The target was a PPM-type phosphatase domain-containing protein from Bacteriovoracales.

Target sequence: MEVICAGISDIGRKRETNQDSIYVSNSTRFYVVADGMGGHSGGDLASTMAVKHMSEFMKTAKNYEGTPGKSLKEAILFANKSIKDFADADVSLNGMGTTVVSILFGKDNVAIGNVGDSRAYIINNQQIYQLTRDHSMVQEKINMGIYTRTQGADDPHKNVLSRTVGYDADIEVDIFSYKPKKGDFFMLCSDGLHGKVSDEDILYLIKKTLLEKNEVSFSSIRDCLQTLVRQANENGGQDNISIIIAAMQ

Starting minibinder sequence: MSKKQKKILKQVRKELKEYEKEIKKFQKLVDKGDRPASKKERKAFYKLVLEFLKFWVKYEIEIANTPEILKKFSKAYELILKILKKMGQ

Co-folded model of the target and the binder:
Amino acid sequence: MEVICAGISDIGRKRETNQDSIYVSNSTRFYVVADGMGGHSGGDLASTMAVKHMSEFMKTAKNYEGTPGKSLKEAILFANKSIKDFADADVSLNGMGTTVVSILFGKDNVAIGNVGDSRAYIINNQQIYQLTRDHSMVQEKINMGIYTRTQGADDPHKNVLSRTVGYDADIEVDIFSYKPKKGDFFMLCSDGLHGKVSDEDILYLIKKTLLEKNEVSFSSIRDCLQTLVRQANENGGQDNISIIIAAMQ
Amino acid sequence: MSKKQKKILKQVRKELKEYEKEIKKFQKLVDKGDRPASKKERKAFYKLVLEFLKFWVKYEIEIANTPEILKKFSKAYELILKILKKMGQ
Repeated sequence: MEVICAGISDIGRKRETNQDSIYVSNSTRFYVVADGMGGHSGGDLASTMAVKHMSEFMKTAKNYEGTPGKSLKEAILFANKSIKDFADADVSLNGMGTTVVSILFGKDNVAIGNVGDSRAYIINNQQIYQLTRDHSMVQEKINMGIYTRTQGADDPHKNVLSRTVGYDADIEVDIFSYKPKKGDFFMLCSDGLHGKVSDEDILYLIKKTLLEKNEVSFSSIRDCLQTLVRQANENGGQDNISIIIAAMQ
Repeated sequence: MSKKQKKILKQVRKELKEYEKEIKKFQKLVDKGDRPASKKERKAFYKLVLEFLKFWVKYEIEIANTPEILKKFSKAYELILKILKKMGQ
């Protein structure tokens, strides 16, 4: 099975800088969306460092095709240590960090790693499914039964993260393993997309731009990415928008 | 090596030399040590670090395949970390 993958990162309509970073490597079948946070430079530094350190780790990774989940977790932990060590050197960088959602295609399986509220989805059988869970304080309260989903949606602190890369020395990384089938699509995105475009509208746009076509190409994936960005910007564009779509052929 | 690849590597070497020069300016600033770095100087340094890392990621394949260039990038990053530690004092 081959992977056709492309990504896009857009500043949005309201932000002065793009603090998201993406990494797309078809040669290593490794992809990352990182949504940076902190000061003027802190968020951009954190997300860029995550991409840099994870990509360098993957170039030296052992057994990632046989144990992609373990390799992916180690790459995220390496990025966490590197960013935290950088941030600890200067108090003006306190609080900088990034989300990470990443996918690594092994020989016969796929690993997805997540820290934060960026998301991975699978699209198959004409349906969309969120694979990751958000690491937000509101989501933790919902999981514990303290909030209903309606109460969580109304919380003014609904975007406060419970996990970030680069903030704590010890982080918990969610790892998912999946056996892909021909015709599966995977999507990684920052909250600039999923906070502005509902899952149903994302699916609708993917259907129109990708699923209704007989051939999937880099061009058709790029057209889909541009359509999704346009929709997020039409819905307000308050945040940076980053999306990666990988098609299983 | 193709003519196109030689042109790209020449550009990478040129830009890396410019980054090395800018990083050395900040090294001299912190090594002098007679005052803390100003807010403007810290902001300019972090912008330089960001641009350097983005440049490294952009040309990661070309850099990785050219050992003397990779060594220079790694050494420049080590110097960045030393400067950062001194600025944080």

All structures and outcomes here came from computed predictions, not from measurements.

The first mutant combined the binder replacements R42→L + L84→I, and the predicted outcome for engagement of the target was a loss. In the starting design, which served as the reference, R42 on helix 2 formed a salt bridge with target D90, and L84 on helix 3 rested against target F86 and A89. The mutant could not be placed reliably, so its contacts offered no explanation.

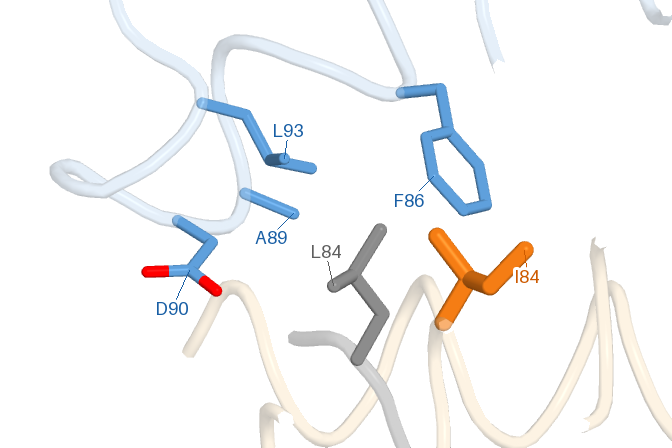
Binder L84→I is shown near target F86, A89, D90 and L93, with the old side chain gray, the new one orange and target residues blue. Each close-up shows one of several predicted models, with close polar atoms joined by dashes; only those that persist from model to model count as bonds in the text.

Against the reference, L53→F likely lost on predicted binding. The binder's leucine, on helix 2, had lain against target K52, whose long carbon chain offers a nonpolar surface. No dependable pose emerged with phenylalanine, so a poor fit of the larger, rigid ring was only an inference.

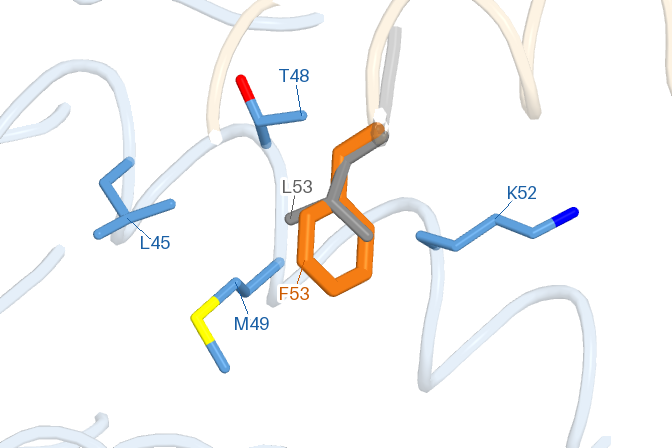
Binder L53→F is shown with target L45, T48, M49 and K52.

For the R42→H + V57→Y mutant, modelled binding probably deteriorated. Both positions lay on binder helix 2, where R42 had paired with target D90 and V57 had nestled against target V51 and K52. Tyrosine may have been too bulky for the valine's place, but the pose was uncertain and the two effects could not be separated.

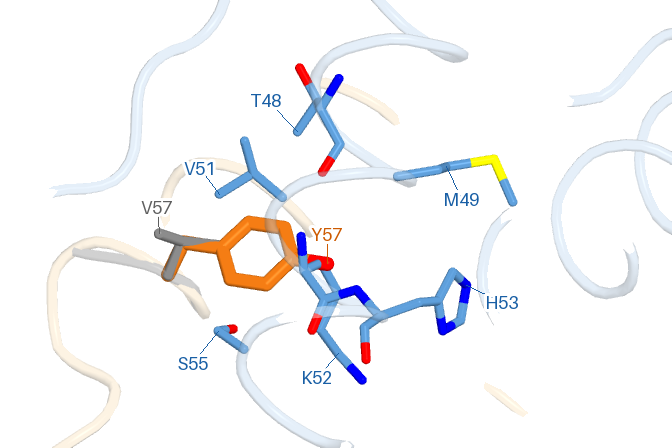
Binder V57→Y is overlaid on the reference pose near target T48, V51, K52 and S55.

With E60→L + Y77→F + K85→R, affinity was expected to decrease. On binder helix 2, E60 had made a hydrogen bond to target Y23 and a salt bridge to target K59, neither of which a leucine side chain can form. On helix 3, Y77 had leaned on target H53, while K85 only grazed target A89. Losing the acid was a plausible cause, though no trustworthy pose supported it.

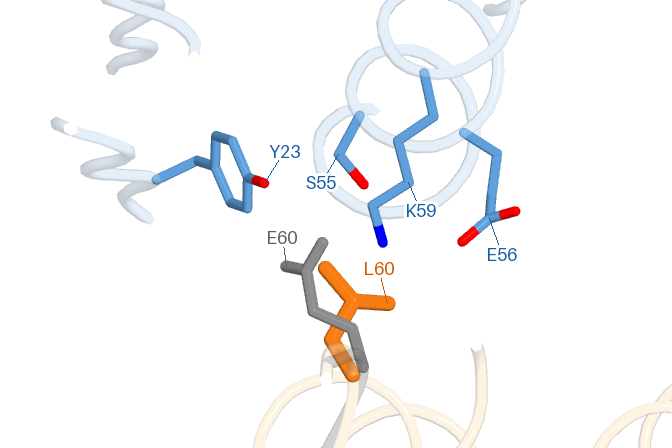
Binder E60→L is overlaid on the reference pose beside target Y23, S55, E56 and K59.

S74→H made for a far better predicted binder. The serine, on binder helix 3, had kept no consistent contact, whereas histidine formed a hydrogen bond with target E56. The longer side chain apparently brought a donor within reach of that acid. This mutant became the reference.

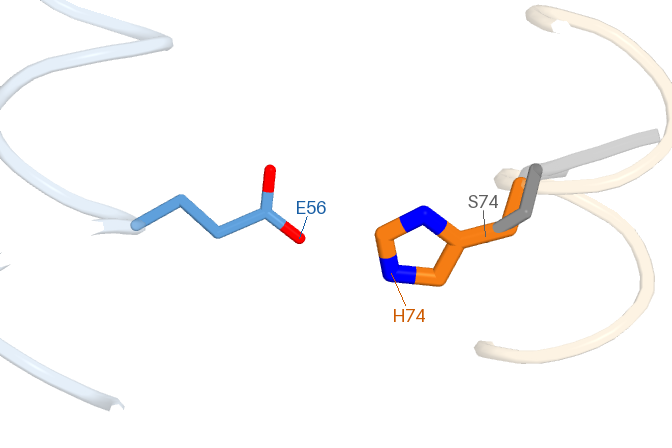
Binder S74→H is shown with target E56.

The computed outcome of R42→K + H74→Y + L84→F was a large loss of engagement. In the reference, these binder positions had met target D90, target E56 and the target F86/A89 patch, respectively. The mutant had no well-defined placement. Disturbing the histidine's hydrogen bond or crowding the patch with a ring could each have contributed.

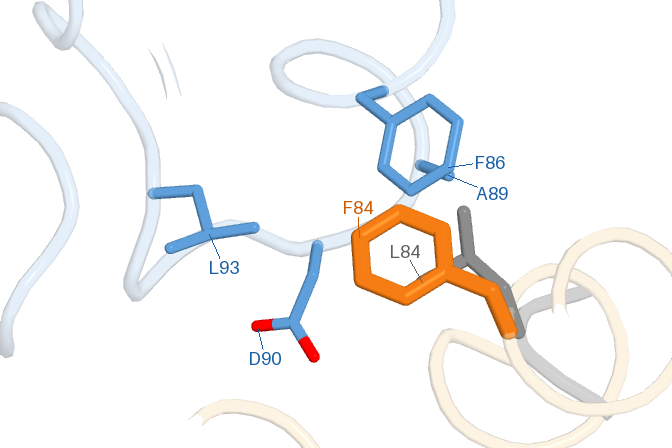
Binder L84→F is shown with target F86, A89, D90 and L93.

Against the reference, Y77→R likely lost heavily on predicted binding. The binder's tyrosine had lain against target H53, and with arginine the complex could not be modelled with confidence. A flexible, positive side chain was presumably a poor substitute for an aromatic ring here, especially with target K52 nearby.

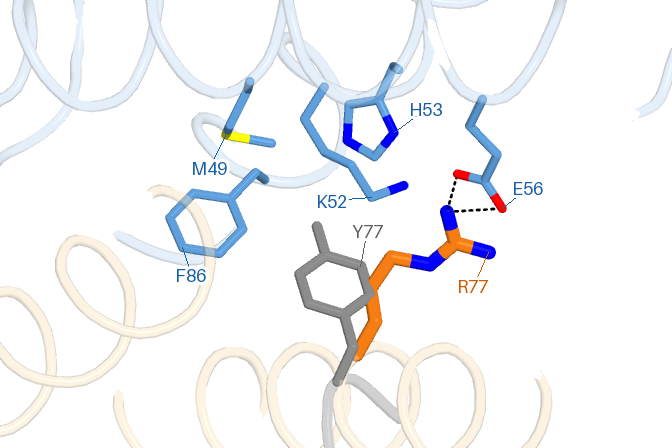
Binder Y77→R is shown with target M49, K52, H53, E56 and F86.

For the L53→K + A64→L mutant, modelled binding probably deteriorated sharply. On binder helix 2, L53 had covered target K52, and A64 had only brushed target K59. A lysine facing another lysine would exchange nonpolar contact for repulsion, but no reliable pose showed this, and the larger residue at 64 may have shared the blame.

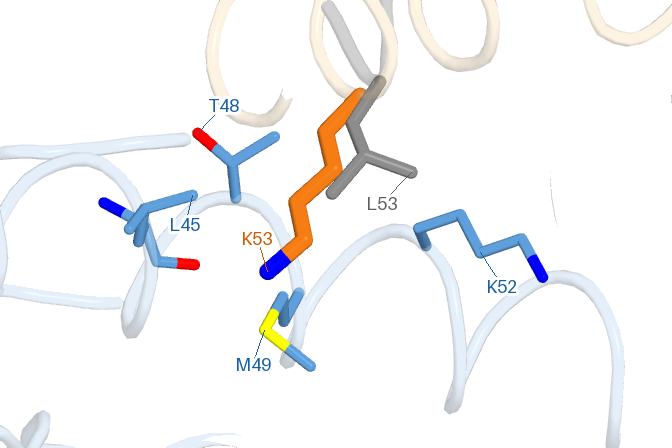
Binder L53→K is overlaid on the reference pose near target L45, T48, M49 and K52.

With K54→Q + F73→M, affinity was expected to increase. On binder helix 2, K54 gave up a salt bridge to target D44, and the glutamine merely skimmed target T48. Position 73 on helix 3 had no lasting target contact before or after. Elsewhere, binder Y77 gained a hydrogen bond to target H53, and binder Y46 lost contact with target L45. The replaced residues' own contacts did not explain the gain, which may have reflected a small shift in how the helices sat. Both replacements were carried forward.

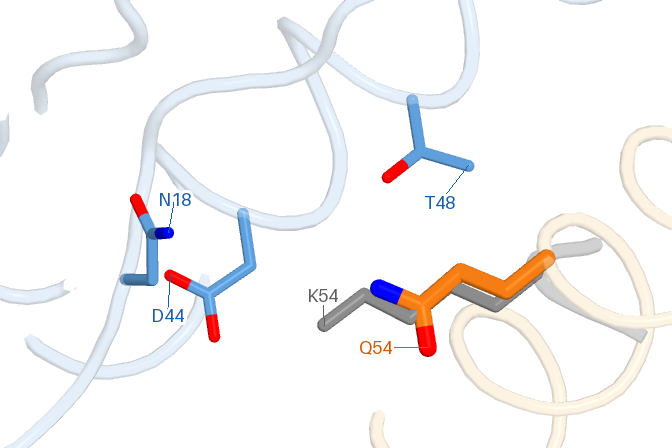
Binder K54→Q is shown with target N18, D44 and T48.

L50→F made for a far worse predicted binder. On binder helix 2, phenylalanine touched target D44, L45 and T48 just as leucine had, but farther along, binder E60 lost a hydrogen bond to target S55. The ring may have propped the helix out of position, although the contacts hardly accounted for so large a drop.

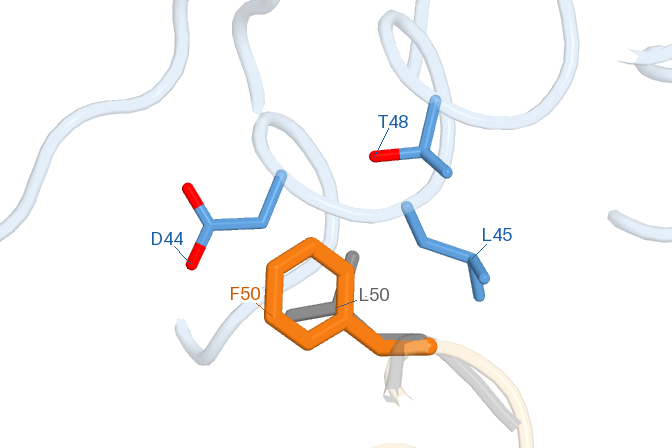
Binder L50→F is shown with target D44, L45 and T48.

The predicted outcome of E60→D for engagement was an improvement. The binder's aspartate kept the hydrogen bond to target Y23, the salt bridge to target K59 and close contact with both, while giving up the hydrogen bond to target S55. Binder A64 also settled against target K59. The shorter acid perhaps let this end of the helix sit closer, and the bond to S55 appeared dispensable. D60 entered the reference.

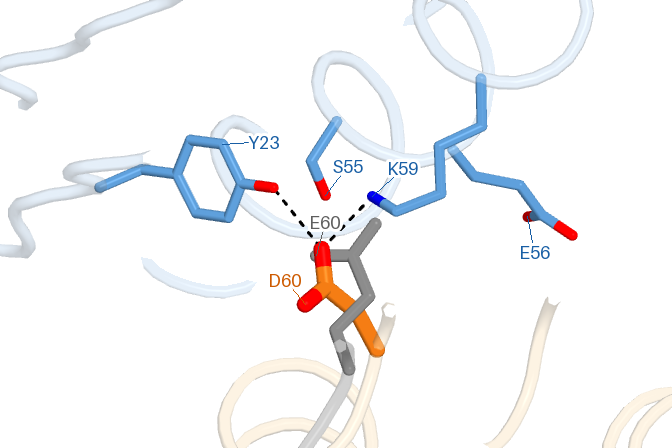
Binder E60→D is shown with target Y23, S55, E56 and K59.

Against the reference, R42→N likely tied on predicted binding. The binder lost its salt bridge to target D90, and asparagine found no stable partner. That ion pair seemed to contribute little, as often happens where water competes for the charges. The reference kept R42.

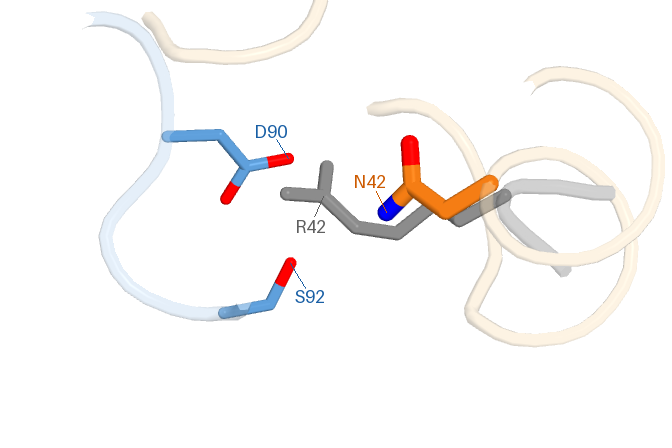
Binder R42→N is shown with target D90 and S92.

For the V49→M + G88→K mutant, modelled binding probably deteriorated greatly. On binder helix 2, methionine kept the valine's contacts with target L45 and F86 and also reached target M49. On helix 3, lysine rested on target A89, which glycine had scarcely met. However, binder L50, L53 and V57 lost contact with target T48, K52 and Y23, respectively. Binder D60 gained a salt bridge to target K52 but neared the like charge of target E56. The added bulk seemed to win local contacts at the expense of central packing, with neither replacement singled out.

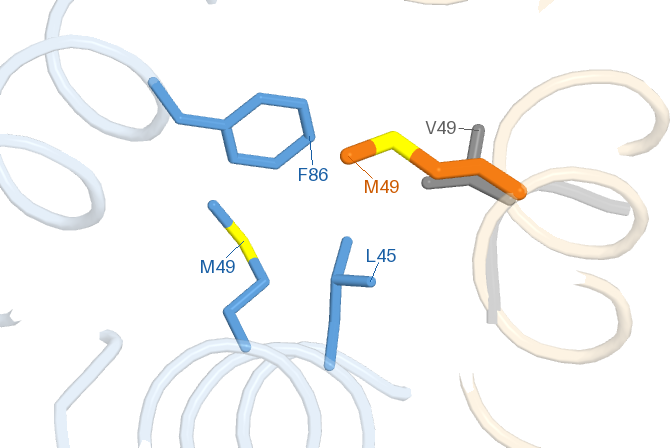
Binder V49→M is shown with target L45, M49 and F86.

With I61→L, affinity was expected to stay about the same. On binder helix 2, isoleucine had touched target K59, whereas leucine only grazed target S27. Binder V57 lost contact with target Y23, and binder D60 lost its packing against target K59 and approached target E56. These shifts apparently mattered little overall, suggesting a peripheral position. I61 was retained.

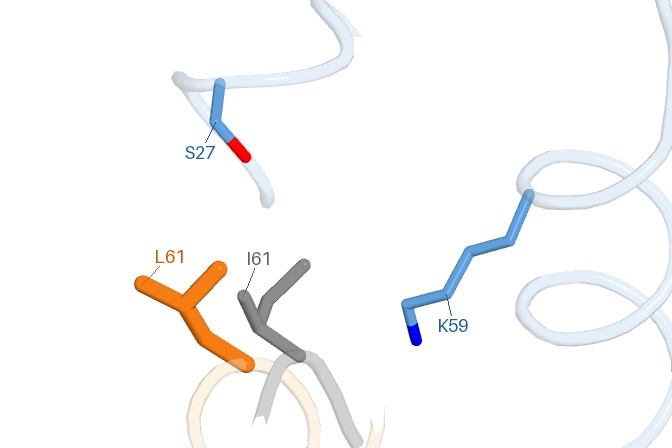
Binder I61→L is shown with target S27 and K59.

R42→K + K47→R + L84→V made for a better predicted binder. Binder K42 preserved the salt bridge to target D90, and position 47 on helix 2 had no persistent contact in either form. Binder V84 stayed against target F86 and A89 but no longer reached D90. Binder I80 gained contact with target F86, while binder V57 lost contact with target Y23. The smaller valine may have let helix 3 settle over the aromatic ring, though no mutant isolated its effect. All three replacements were carried forward.

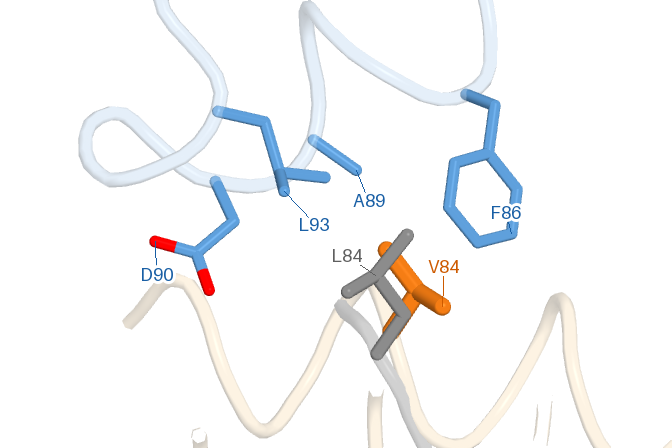
Binder L84→V is shown with target F86, A89, D90 and L93.

The computed outcome of V57→Y on its own was a loss of engagement. The binder's valine had met target V51 and K52, but tyrosine kept only V51. Binder W56 now touched and hydrogen-bonded to target E56, while binder H74 lost its bond to that acid and binder V49 came away from target F86. The large ring seemed to displace useful contacts well beyond its own site.

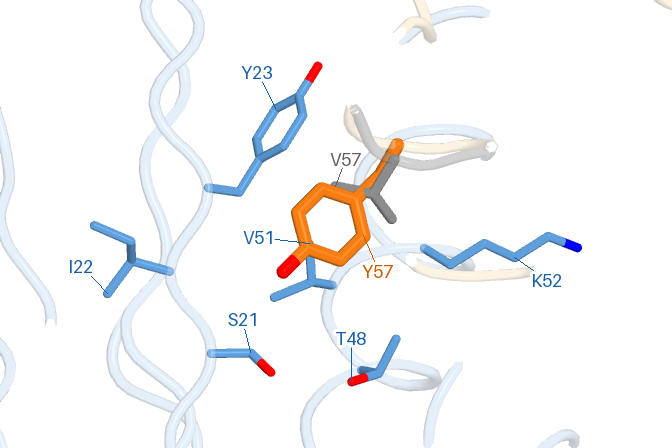
Binder V57→Y is shown with target Y23, T48, V51 and K52.

Against the reference, V57→S + V84→I likely lost by a wide margin on predicted binding. Binder I84 kept the valine's contacts with target F86 and A89, but binder S57 left target V51 and scarcely reached K52. Binder L53 slid from target K52 to T48 and M49, and binder D60 lost packing against target K59. Binder W56 again met target E56 as the H74 hydrogen bond disappeared. A small polar residue probably underfilled position 57, although isoleucine could also have contributed.

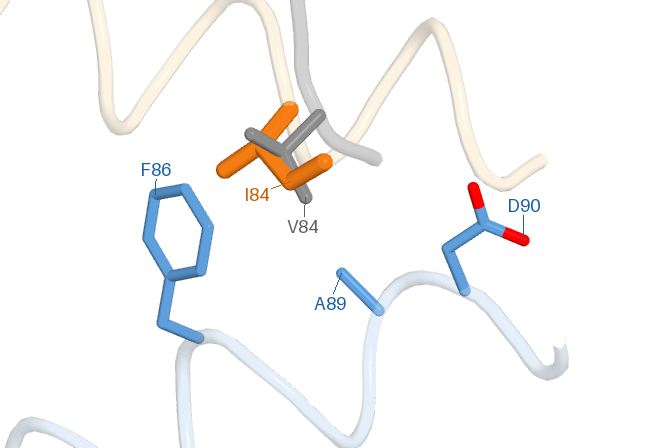
Binder V84→I is shown with target F86, A89 and D90.

For the Y46→V + Y77→Q mutant, modelled binding probably deteriorated. On binder helix 2, Y46 had spanned target F86, D90 and L93 and hydrogen-bonded to D90, whereas valine reached only L93. Binder Q77 traded the tyrosine's packing and hydrogen bond with target H53 for a hydrogen bond to target K52. Binder K42 also lost its salt bridge, and binder L50 its contact with target L45. The tyrosines seemed useful for combining a broad ring with a hydroxyl, but their separate shares were unresolved.

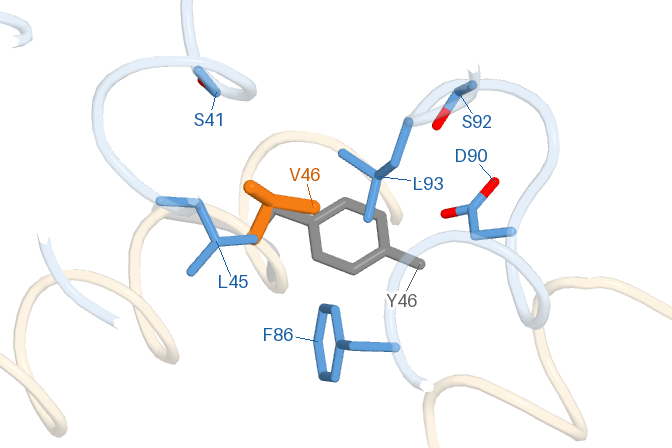
Binder Y46→V is shown with target L45, F86, D90, S92 and L93.

The best design overall carried R42→K + K47→R + K54→Q + E60→D + F73→M + S74→H + L84→V. It was predicted to bind far better than the start, with a confidently modelled interface.

Final sequence: MSKKQKKILKQVRKELKEYEKEIKKFQKLVDKGDRPASKKEKKAFYRLVLEFLQFWVKYDIEIANTPEILKKMHKAYELILKIVKKMGQ

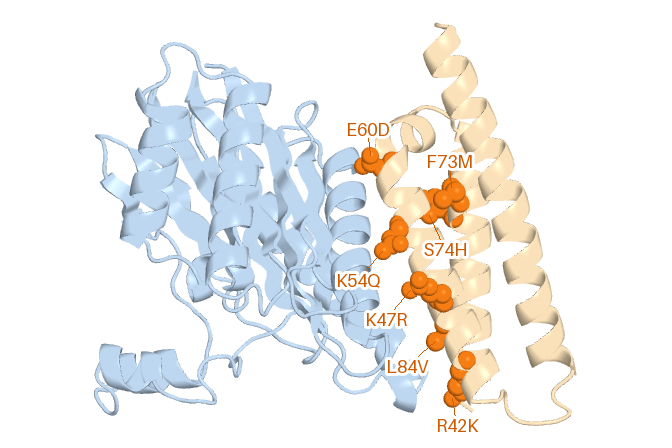
The final complex is shown with the target pale blue, the binder pale orange and the side chains that differ from the start as orange spheres.

The predictions favored a binder with compact nonpolar side chains along helix 2: V49 against target F86, L50 against target D44, L45 and T48, L53 against target K52, and V57 against target V51 and K52. Binder W56, never varied, also lay on target K52. On helix 3, I80, L81 and V84 covered target F86, although the first two were never varied and valine arrived with other replacements.

Around that core, the clearest predicted preferences were histidine at binder position 74, bonding to target E56, and a short acid at 60, meeting target Y23 and K59. Tyrosine was favored at 77, against target H53, and less directly at 46, against target F86, D90 and L93. Salt bridges from binder positions 42 and 54 appeared optional. The predictions argued against aromatic rings at 50, 53 and 57 and arginine at 77. On the evidence of combined mutants only, they also discouraged lysine at 53, serine at 57 and added bulk at 49 and 88.